User: The target is an Xcc1710-like domain-containing protein from Alphaproteobacteria, and the binder is a 77-residue minibinder.

Target sequence: MTQRRPRVWKSSRPRKRPDPLEFKEVTSQQETAISSYGDGGFRIGEQRSKGSILITPKGYYPWDAVEMASATLDNLKLIMDQSADIDILLVGTGDNMRPLNKPLRTSLEAAGIAVDIMATGAAARTYNILLAEGRKVAAALIAID

Starting design: ETEKRREIRKAIKGFKELEELGVLGKRIVDIFIDKLEKIFDSDDPDDKKIVITIKAWIEALFEDQEGNGNSKFVFPL

Computed backbone of the complex, before any changes:
Amino acid sequence: MTQRRPRVWKSSRPRKRPDPLEFKEVTSQQETAISSYGDGGFRIGEQRSKGSILITPKGYYPWDAVEMASATLDNLKLIMDQSADIDILLVGTGDNMRPLNKPLRTSLEAAGIAVDIMATGAAARTYNILLAEGRKVAAALIAID
Amino acid sequence: ETEKRREIRKAIKGFKELEELGVLGKRIVDIFIDKLEKIFDSDDPDDKKIVITIKAWIEALFEDQEGNGNSKFVFPL
């Protein structure tokens, strides 16, 4: 019963910065299956997450990227920090396929992470299938309406 | 079993179309074509369920391309 509490933090930023990171620790990666997407966010199991999301082997977190141009190594640090446990990163680029910045892709691949890019809906569905296959998969998904 | 093999062939064609459209990348397509090829001659009922699940996934991806999503539920694991 020792480490199953989700962590919650409050947004307090004055200058339209993204909300502070909300960490949701999980006991197994199957708990991070995506139930739905749309309306500016995602549902993971029974929990609703607003905005873009990062999903890692340890849980899921708000991602402050509102579009692909906002993706940076800084805001993907949680993916990089867990790279030893991630074989595949699915990047959901929003309503339409959009490229990932080449230096960013190169950095992720140098860490041993295979990067696959698709529109967010396809990424969410593909994430679930790879998860069910037992693969070490993470996701970085731009929210769509 | 003949129906399963027919459905696998359709799924492989569907994956190749999704790759050509840019919906899925080559790595993802190759992973699942390889899986389908490994179970092509299997009589295991669990492998038949895998084919059904993959087929539904492909269909959902094509439906998403047509913009039909009012509720964007993802099929369960």
């Amino acid at each position: 019963m020792t480490q199953r509490r989700p962590r919650v933090w409050k947004s307090s930023r004055p200058r339209k910065r993204p909300d502070p990171l909300e960490f949701k620790e999980v006991t197994s990666q199957q708990e991070t299956a995506i139930s739905s997407y749309g309306d500016g966010g995602f549902r993971i199991g029974e929990q609703r997450s607003k905005g873009s999301i990062l999903i890692t082997p340890k849980g899921y977190y708000p991602w402050d990227a509102v579009e692909m141009a906002s993706a940076t190594l800084d805001n993907l640090k949680l993916i990089m920090d867990q790279s030893a446990d991630i074989d595949i990163l699915l990047v959901g680029t929003g309503d339409n396929m959009r490229p990932l910045n080449k230096p960013l892709r190169t950095s992720l691949e140098a860490a041993g992470i295979a990067v696959d890019i698709m529109a967010t809906g396809a990424a969410a569905r593909t994430y679930n299938i790879l998860l069910a296959e037992g693969r070490k998969v993470a996701a970085a998904l731009i929210a769509i309406d | 079993e003949t129906e399963k093999r027919r459905e696998i062939r359709k799924a492989i064609k569907g994956f190749k179309e999704l790759e050509e459209l840019g919906v899925l990348g080559k790595r993802i397509v190759d992973i699942f074509i390889d899986k389908l090829e490994k179970i092509f001659d299997s009589d295991d009922p669990d492998d038949k369920k895998i084919v059904i699940t993959i087929k539904a996934w492909i269909e959902a991806l094509f439906e998403d391309q047509e913009g039909n999503g009012n509720s964007k539920f993802v099929f369960p694991l």

How does the binder sit?

Expert: Every structure and outcome here is a computed prediction, with no binding measurements behind it. The binder's second and third helices rest I28, F32, W57 and L61 against the target helix carrying A122, R125, T126, I129 and L130. Binder R27, K35 and D64 form salt bridges with target D116, E133 and R125, respectively. Near the binder's end, K72 and V74 make backbone hydrogen bonds to target Y37 and S35. This design is the initial template against which mutants are compared.

User: Binder loop residue G22 grazes target M97, and L77 lies against target N128 and A132. Is G22→L + L77→Y predicted to improve on the template?

Expert: No, it is a large step backward, with no reliable placement on the target. Both changes add bulk, so crowding is plausible, but their effects cannot be separated.

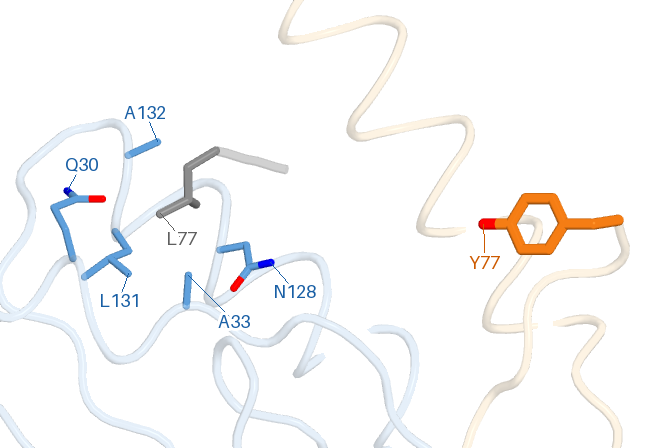
L77→Y is overlaid on the template's pose near target N128 and A132, with the old side chain gray, the new one orange and target residues blue. Each close-up shows one of several predicted models, with close polar atoms joined by dashes; a bond that most other predictions lack is treated as absent in the text.

User: Binder F32 covers target I129, L130 and E133, while K72 bonds to the backbone of target Y37 and D145. Would F32→N + K72→Y be a step backward?

Expert: Yes, predicted binding worsens sharply, and the binding mode becomes uncertain. Small, polar asparagine probably covers that greasy patch poorly, though the tyrosine may contribute too.

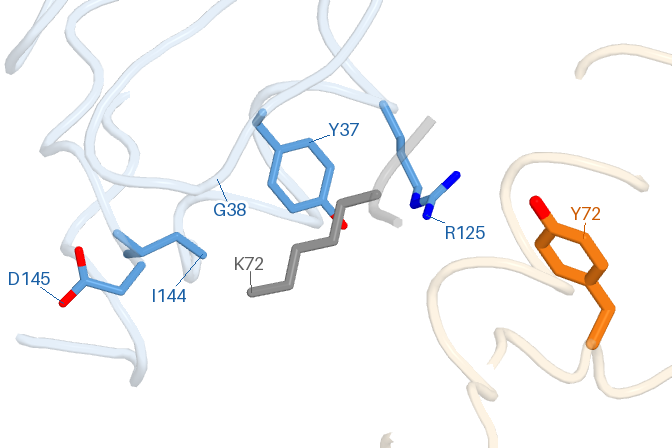
K72→Y is overlaid on the template's pose near target Y37 and D145.

User: In the third helix, binder W57 spans target R125, T126 and I129. Does W57→Y make it bind better?

Expert: No, it is expected to bind far worse, and no trustworthy pose emerges. Tyrosine is still aromatic, so the site seems to need tryptophan's broader double ring.

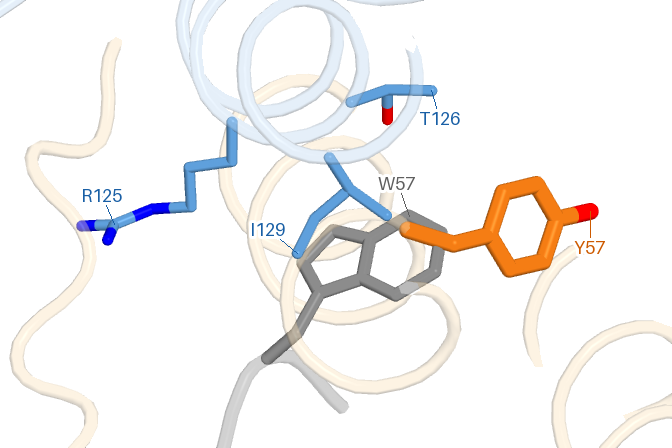
W57→Y is overlaid on the template's pose beside target R125, T126 and I129.

User: Binder D64 pairs with target R125 and hydrogen-bonds to target Y37, while F32 covers the patch around target I129. How does F32→M + D64→S affect the favorability of binding?

Expert: It falls steeply in the prediction, leaving no dependable pose. Methionine lacks the flat ring and serine lacks the charge, and either loss could be responsible.

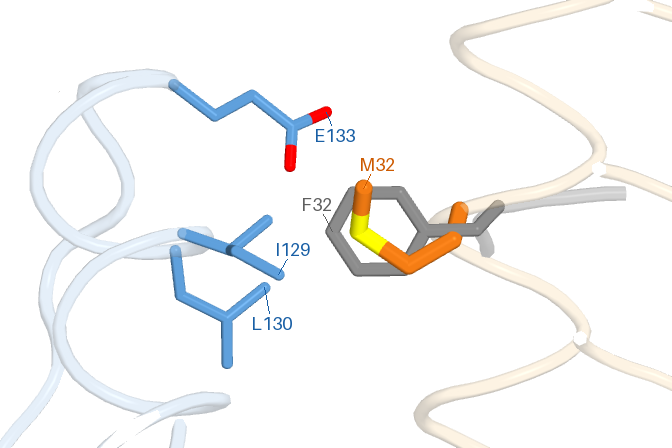
F32→M is shown with target I129, L130 and E133.

User: Binder I28 touches target D116 and T126, and K72 lies along target Y37. Is I28→M + K72→R a predicted improvement?

Expert: No, it is a major setback. M28 additionally reaches target L130, and R72 keeps the backbone bond to Y37 but loses the one to D145. Binder I31 also leaves target R135. These modest differences do not explain so large a drop.

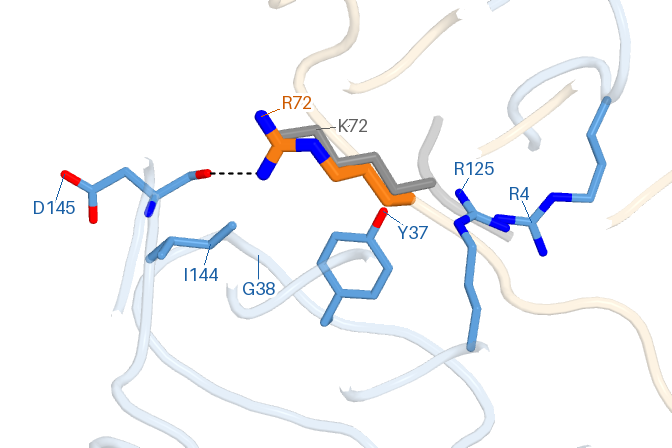
K72→R is shown near target Y37, R125 and D145.

User: Binder K35 forms a salt bridge with target E133, and the backbone of strand residue F73 bonds to target R125. Would K35→R + F73→E set the binder back?

Expert: No, the prediction is a step forward, and this mutant becomes the template. R35 keeps the bridge, and the pose shifts so that binder E73 and F75 pair backbones with target D39 and Y37. That pairing may outweigh the lost bridge from binder R27 and the like charges now close together, R35 by target R135 and E73 by target D39. Neither change can take the credit alone.

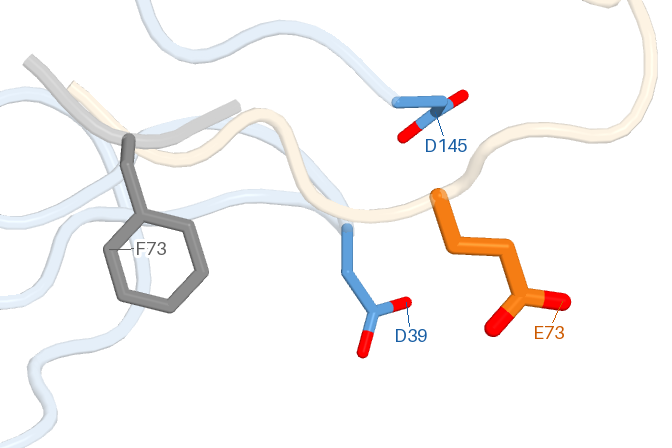
F73→E is shown near target D39 and D145, with the old binder overlaid on the new pose.

User: Binder I28 now contacts target L90, D116 and T126, and R35 pairs with target E133. Does I28→L + R35→I strengthen binding?

Expert: No, modelled binding is weaker. L28 reaches target I88 and L130 in a shifted pose, while binder L61 leaves target A122 and R125. I35 still touches E133 but cannot form a salt bridge, which may account for part of the decline.

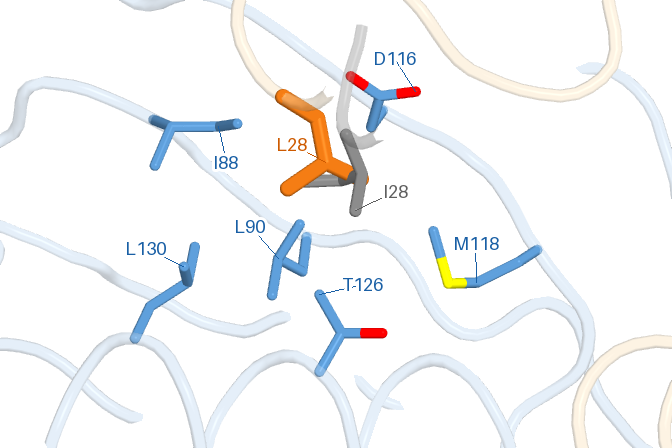
I28→L is shown among target I88, L90, D116, T126 and L130.

User: Binder G22 only brushes target M97. What does G22→F do to the favorability of binding?

Expert: It is computed to drop heavily, and the binder finds no convincing position. As with the leucine mutant, the loop may lack room for a side chain or need backbone angles that glycine adopts most easily.

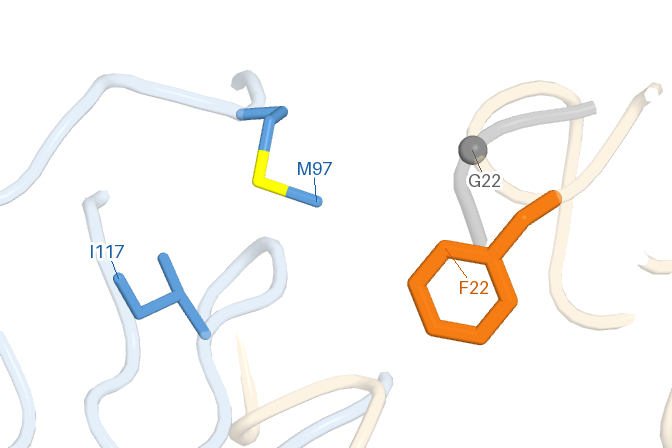
G22→F is overlaid on the template's pose near target M97 and I117.

User: Binder T53, in the third helix, skims target I129, and K72 has no lasting contact in this template. Is T53→R + K72→R predicted to be an improvement?

Expert: Yes, and both changes are carried forward. R53 stretches across target I129 and A132 to form a salt bridge with E133, a good match for arginine's long stem and charged tip. R72 pairs backbones with target Y37, and binder R27 regains target D116 as the pose shifts. K72→R also appears in the much weaker I28→M mutant, so its own value is unclear.

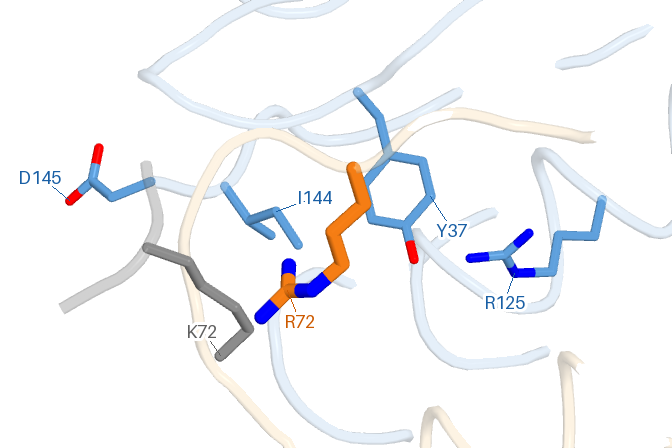
K72→R is shown near target Y37 and R125, with the old binder overlaid on the new pose.

User: Binder L61, in the third helix, nestles against target A122 and R125. Would L61→Q be a step backward?

Expert: Yes, predicted binding worsens greatly. Q61 keeps R125 but loses A122, and binder R53 comes away from target I129 and A132. A polar amide probably suits this nonpolar spot poorly.

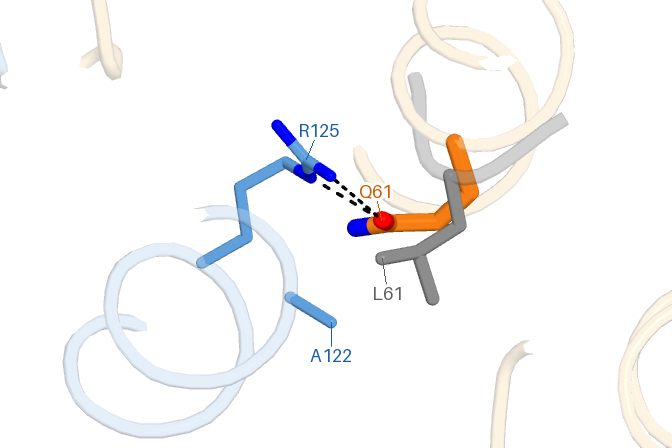
L61→Q is shown beside target A122 and R125.

User: Binder R35 bridges to target E133, and R72 runs along target Y37. Does R35→A + R72→Q give tighter binding?

Expert: No, binding is expected to be much weaker. The pose moves, A35 makes no consistent contact, and Q72 merely grazes target D145. Losing the salt bridge and the backbone pairing together could loosen separate parts of the interface.

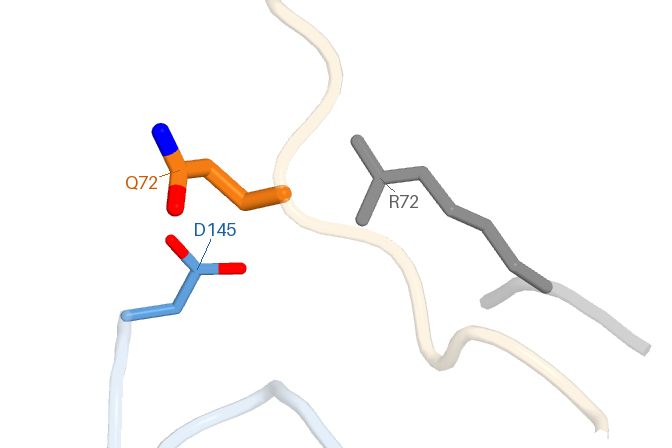
R72→Q is shown near target D145, with the old binder overlaid on the new pose.

User: Binder loop residue S71 lightly touches target Y37, to which R72 is backbone-bonded. How does S71→E + R72→F affect the favorability of binding?

Expert: The prediction has it going down. Yet E71 gains a hydrogen bond to target S36 and a salt bridge to target R48, and F72 retains the Y37 contacts. Binder R53 loses target A132, but the contacts offer no clear explanation.

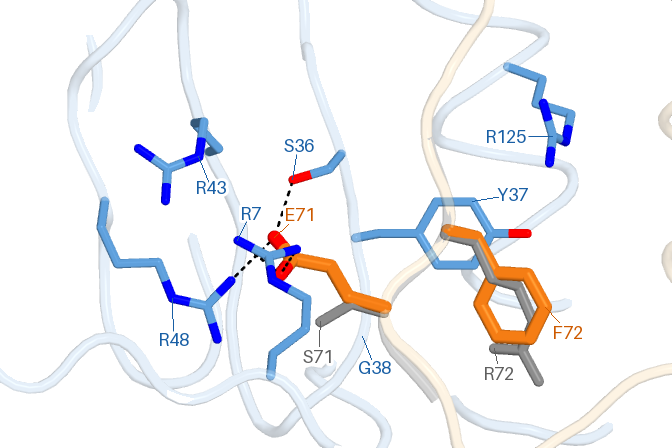
S71→E + R72→F is shown near target S36, Y37, R43 and R48.

User: Binder D64 engages target Y37 and R125 in this template. Is D64→E predicted to improve on it?

Expert: No, it is far worse. E64 keeps both partners, but the pose shifts, breaking the bridges from binder R27 to target D116 and from binder R53 to target E133. The extra carbon may push the binder out of alignment, suggesting that length matters as well as charge.

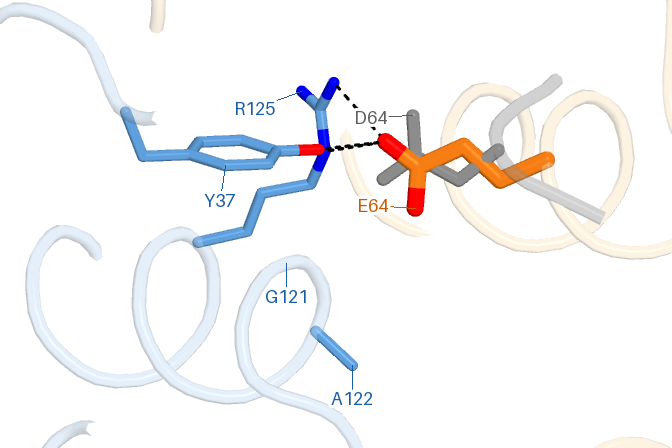
D64→E is shown with target Y37, A122 and R125.

User: Binder loop residue V23 has only glancing contact with target M118 and A122. Would V23→M be a setback?

Expert: Yes, a large one in the prediction. M23 makes the same faint contacts, while binder R27 trades its bridge with target D116 for one with target E109. The cause may be indirect, perhaps a change in loop shape.

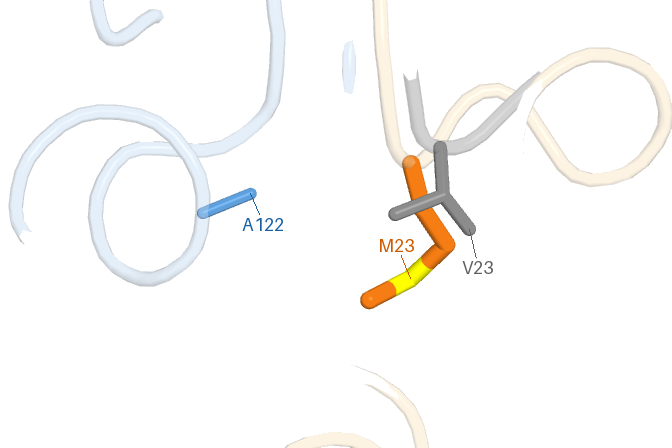
V23→M is shown near target A122.

User: Binder L61 sits against target A122 and R125. Does L61→H help it bind?

Expert: No, modelled binding is far poorer. H61 keeps A122 but loses R125, and the shifted pose pulls binder F32 off target L130 and E133. Together with the glutamine result, this suggests the position needs leucine's shape and nonpolar character.

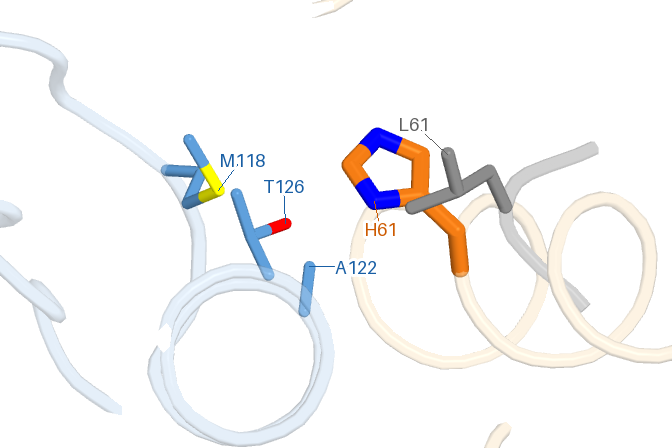
L61→H is shown near target M118, A122 and T126, with the old binder overlaid on the new pose.

User: Binder P76, in the tail, makes no persistent target contact. How does P76→V affect the favorability of binding?

Expert: It is predicted to rise, and the change is kept. V76 contacts target I34, S35, Y37 and R125 and pairs backbones with S35. The tail slides along the target strand, so binder V74 replaces R72 opposite Y37, and binder E73 reaches target S36 and R43. Valine favors strands and has the backbone NH that proline lacks, which likely allows this arrangement.

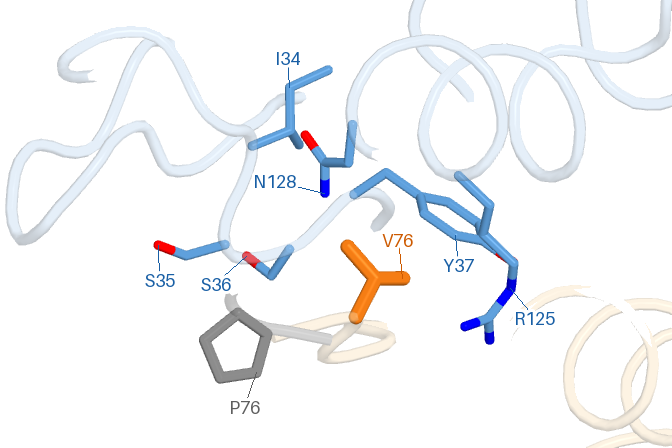
P76→V is shown with target I34, S35, Y37 and R125, with the old binder overlaid on the new pose.

User: Which design comes out best overall?

Expert: The one carrying K35→R + T53→R + K72→R + F73→E + P76→V. It has a confidently modelled interface and is predicted to bind far better than the starting design.

Final sequence: ETEKRREIRKAIKGFKELEELGVLGKRIVDIFIDRLEKIFDSDDPDDKKIVIRIKAWIEALFEDQEGNGNSREVFVL

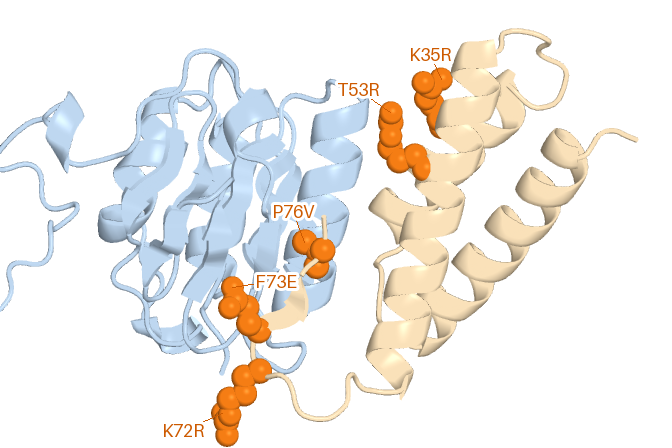
The final complex shows the target in pale blue and the binder in pale orange, with side chains that differ from the start as orange spheres.

User: What does this target want from a binder?

Expert: The predictions favor nonpolar cover for the target helix from A122 to L130, with tryptophan at binder position 57 and leucine at 61. Binder I28 and F32 also look worth keeping, though their replacements all come paired with other changes.

Around that core, they favor complementary charges: binder R35 and R53 for target E133, binder R27 for target D116, and a short aspartate at 64 for target R125. They also favor a tail that extends the target's sheet, with binder R72, V74 and V76 pairing with target D39, Y37 and S35, and binder E73 facing target R43 and R48.

They argue against bulk at binder 22 or 23, a smaller ring at 57, polar residues at 61, a longer acid at 64 and proline at 76. An added local contact is no guarantee of better predicted binding, especially when contacts elsewhere are lost.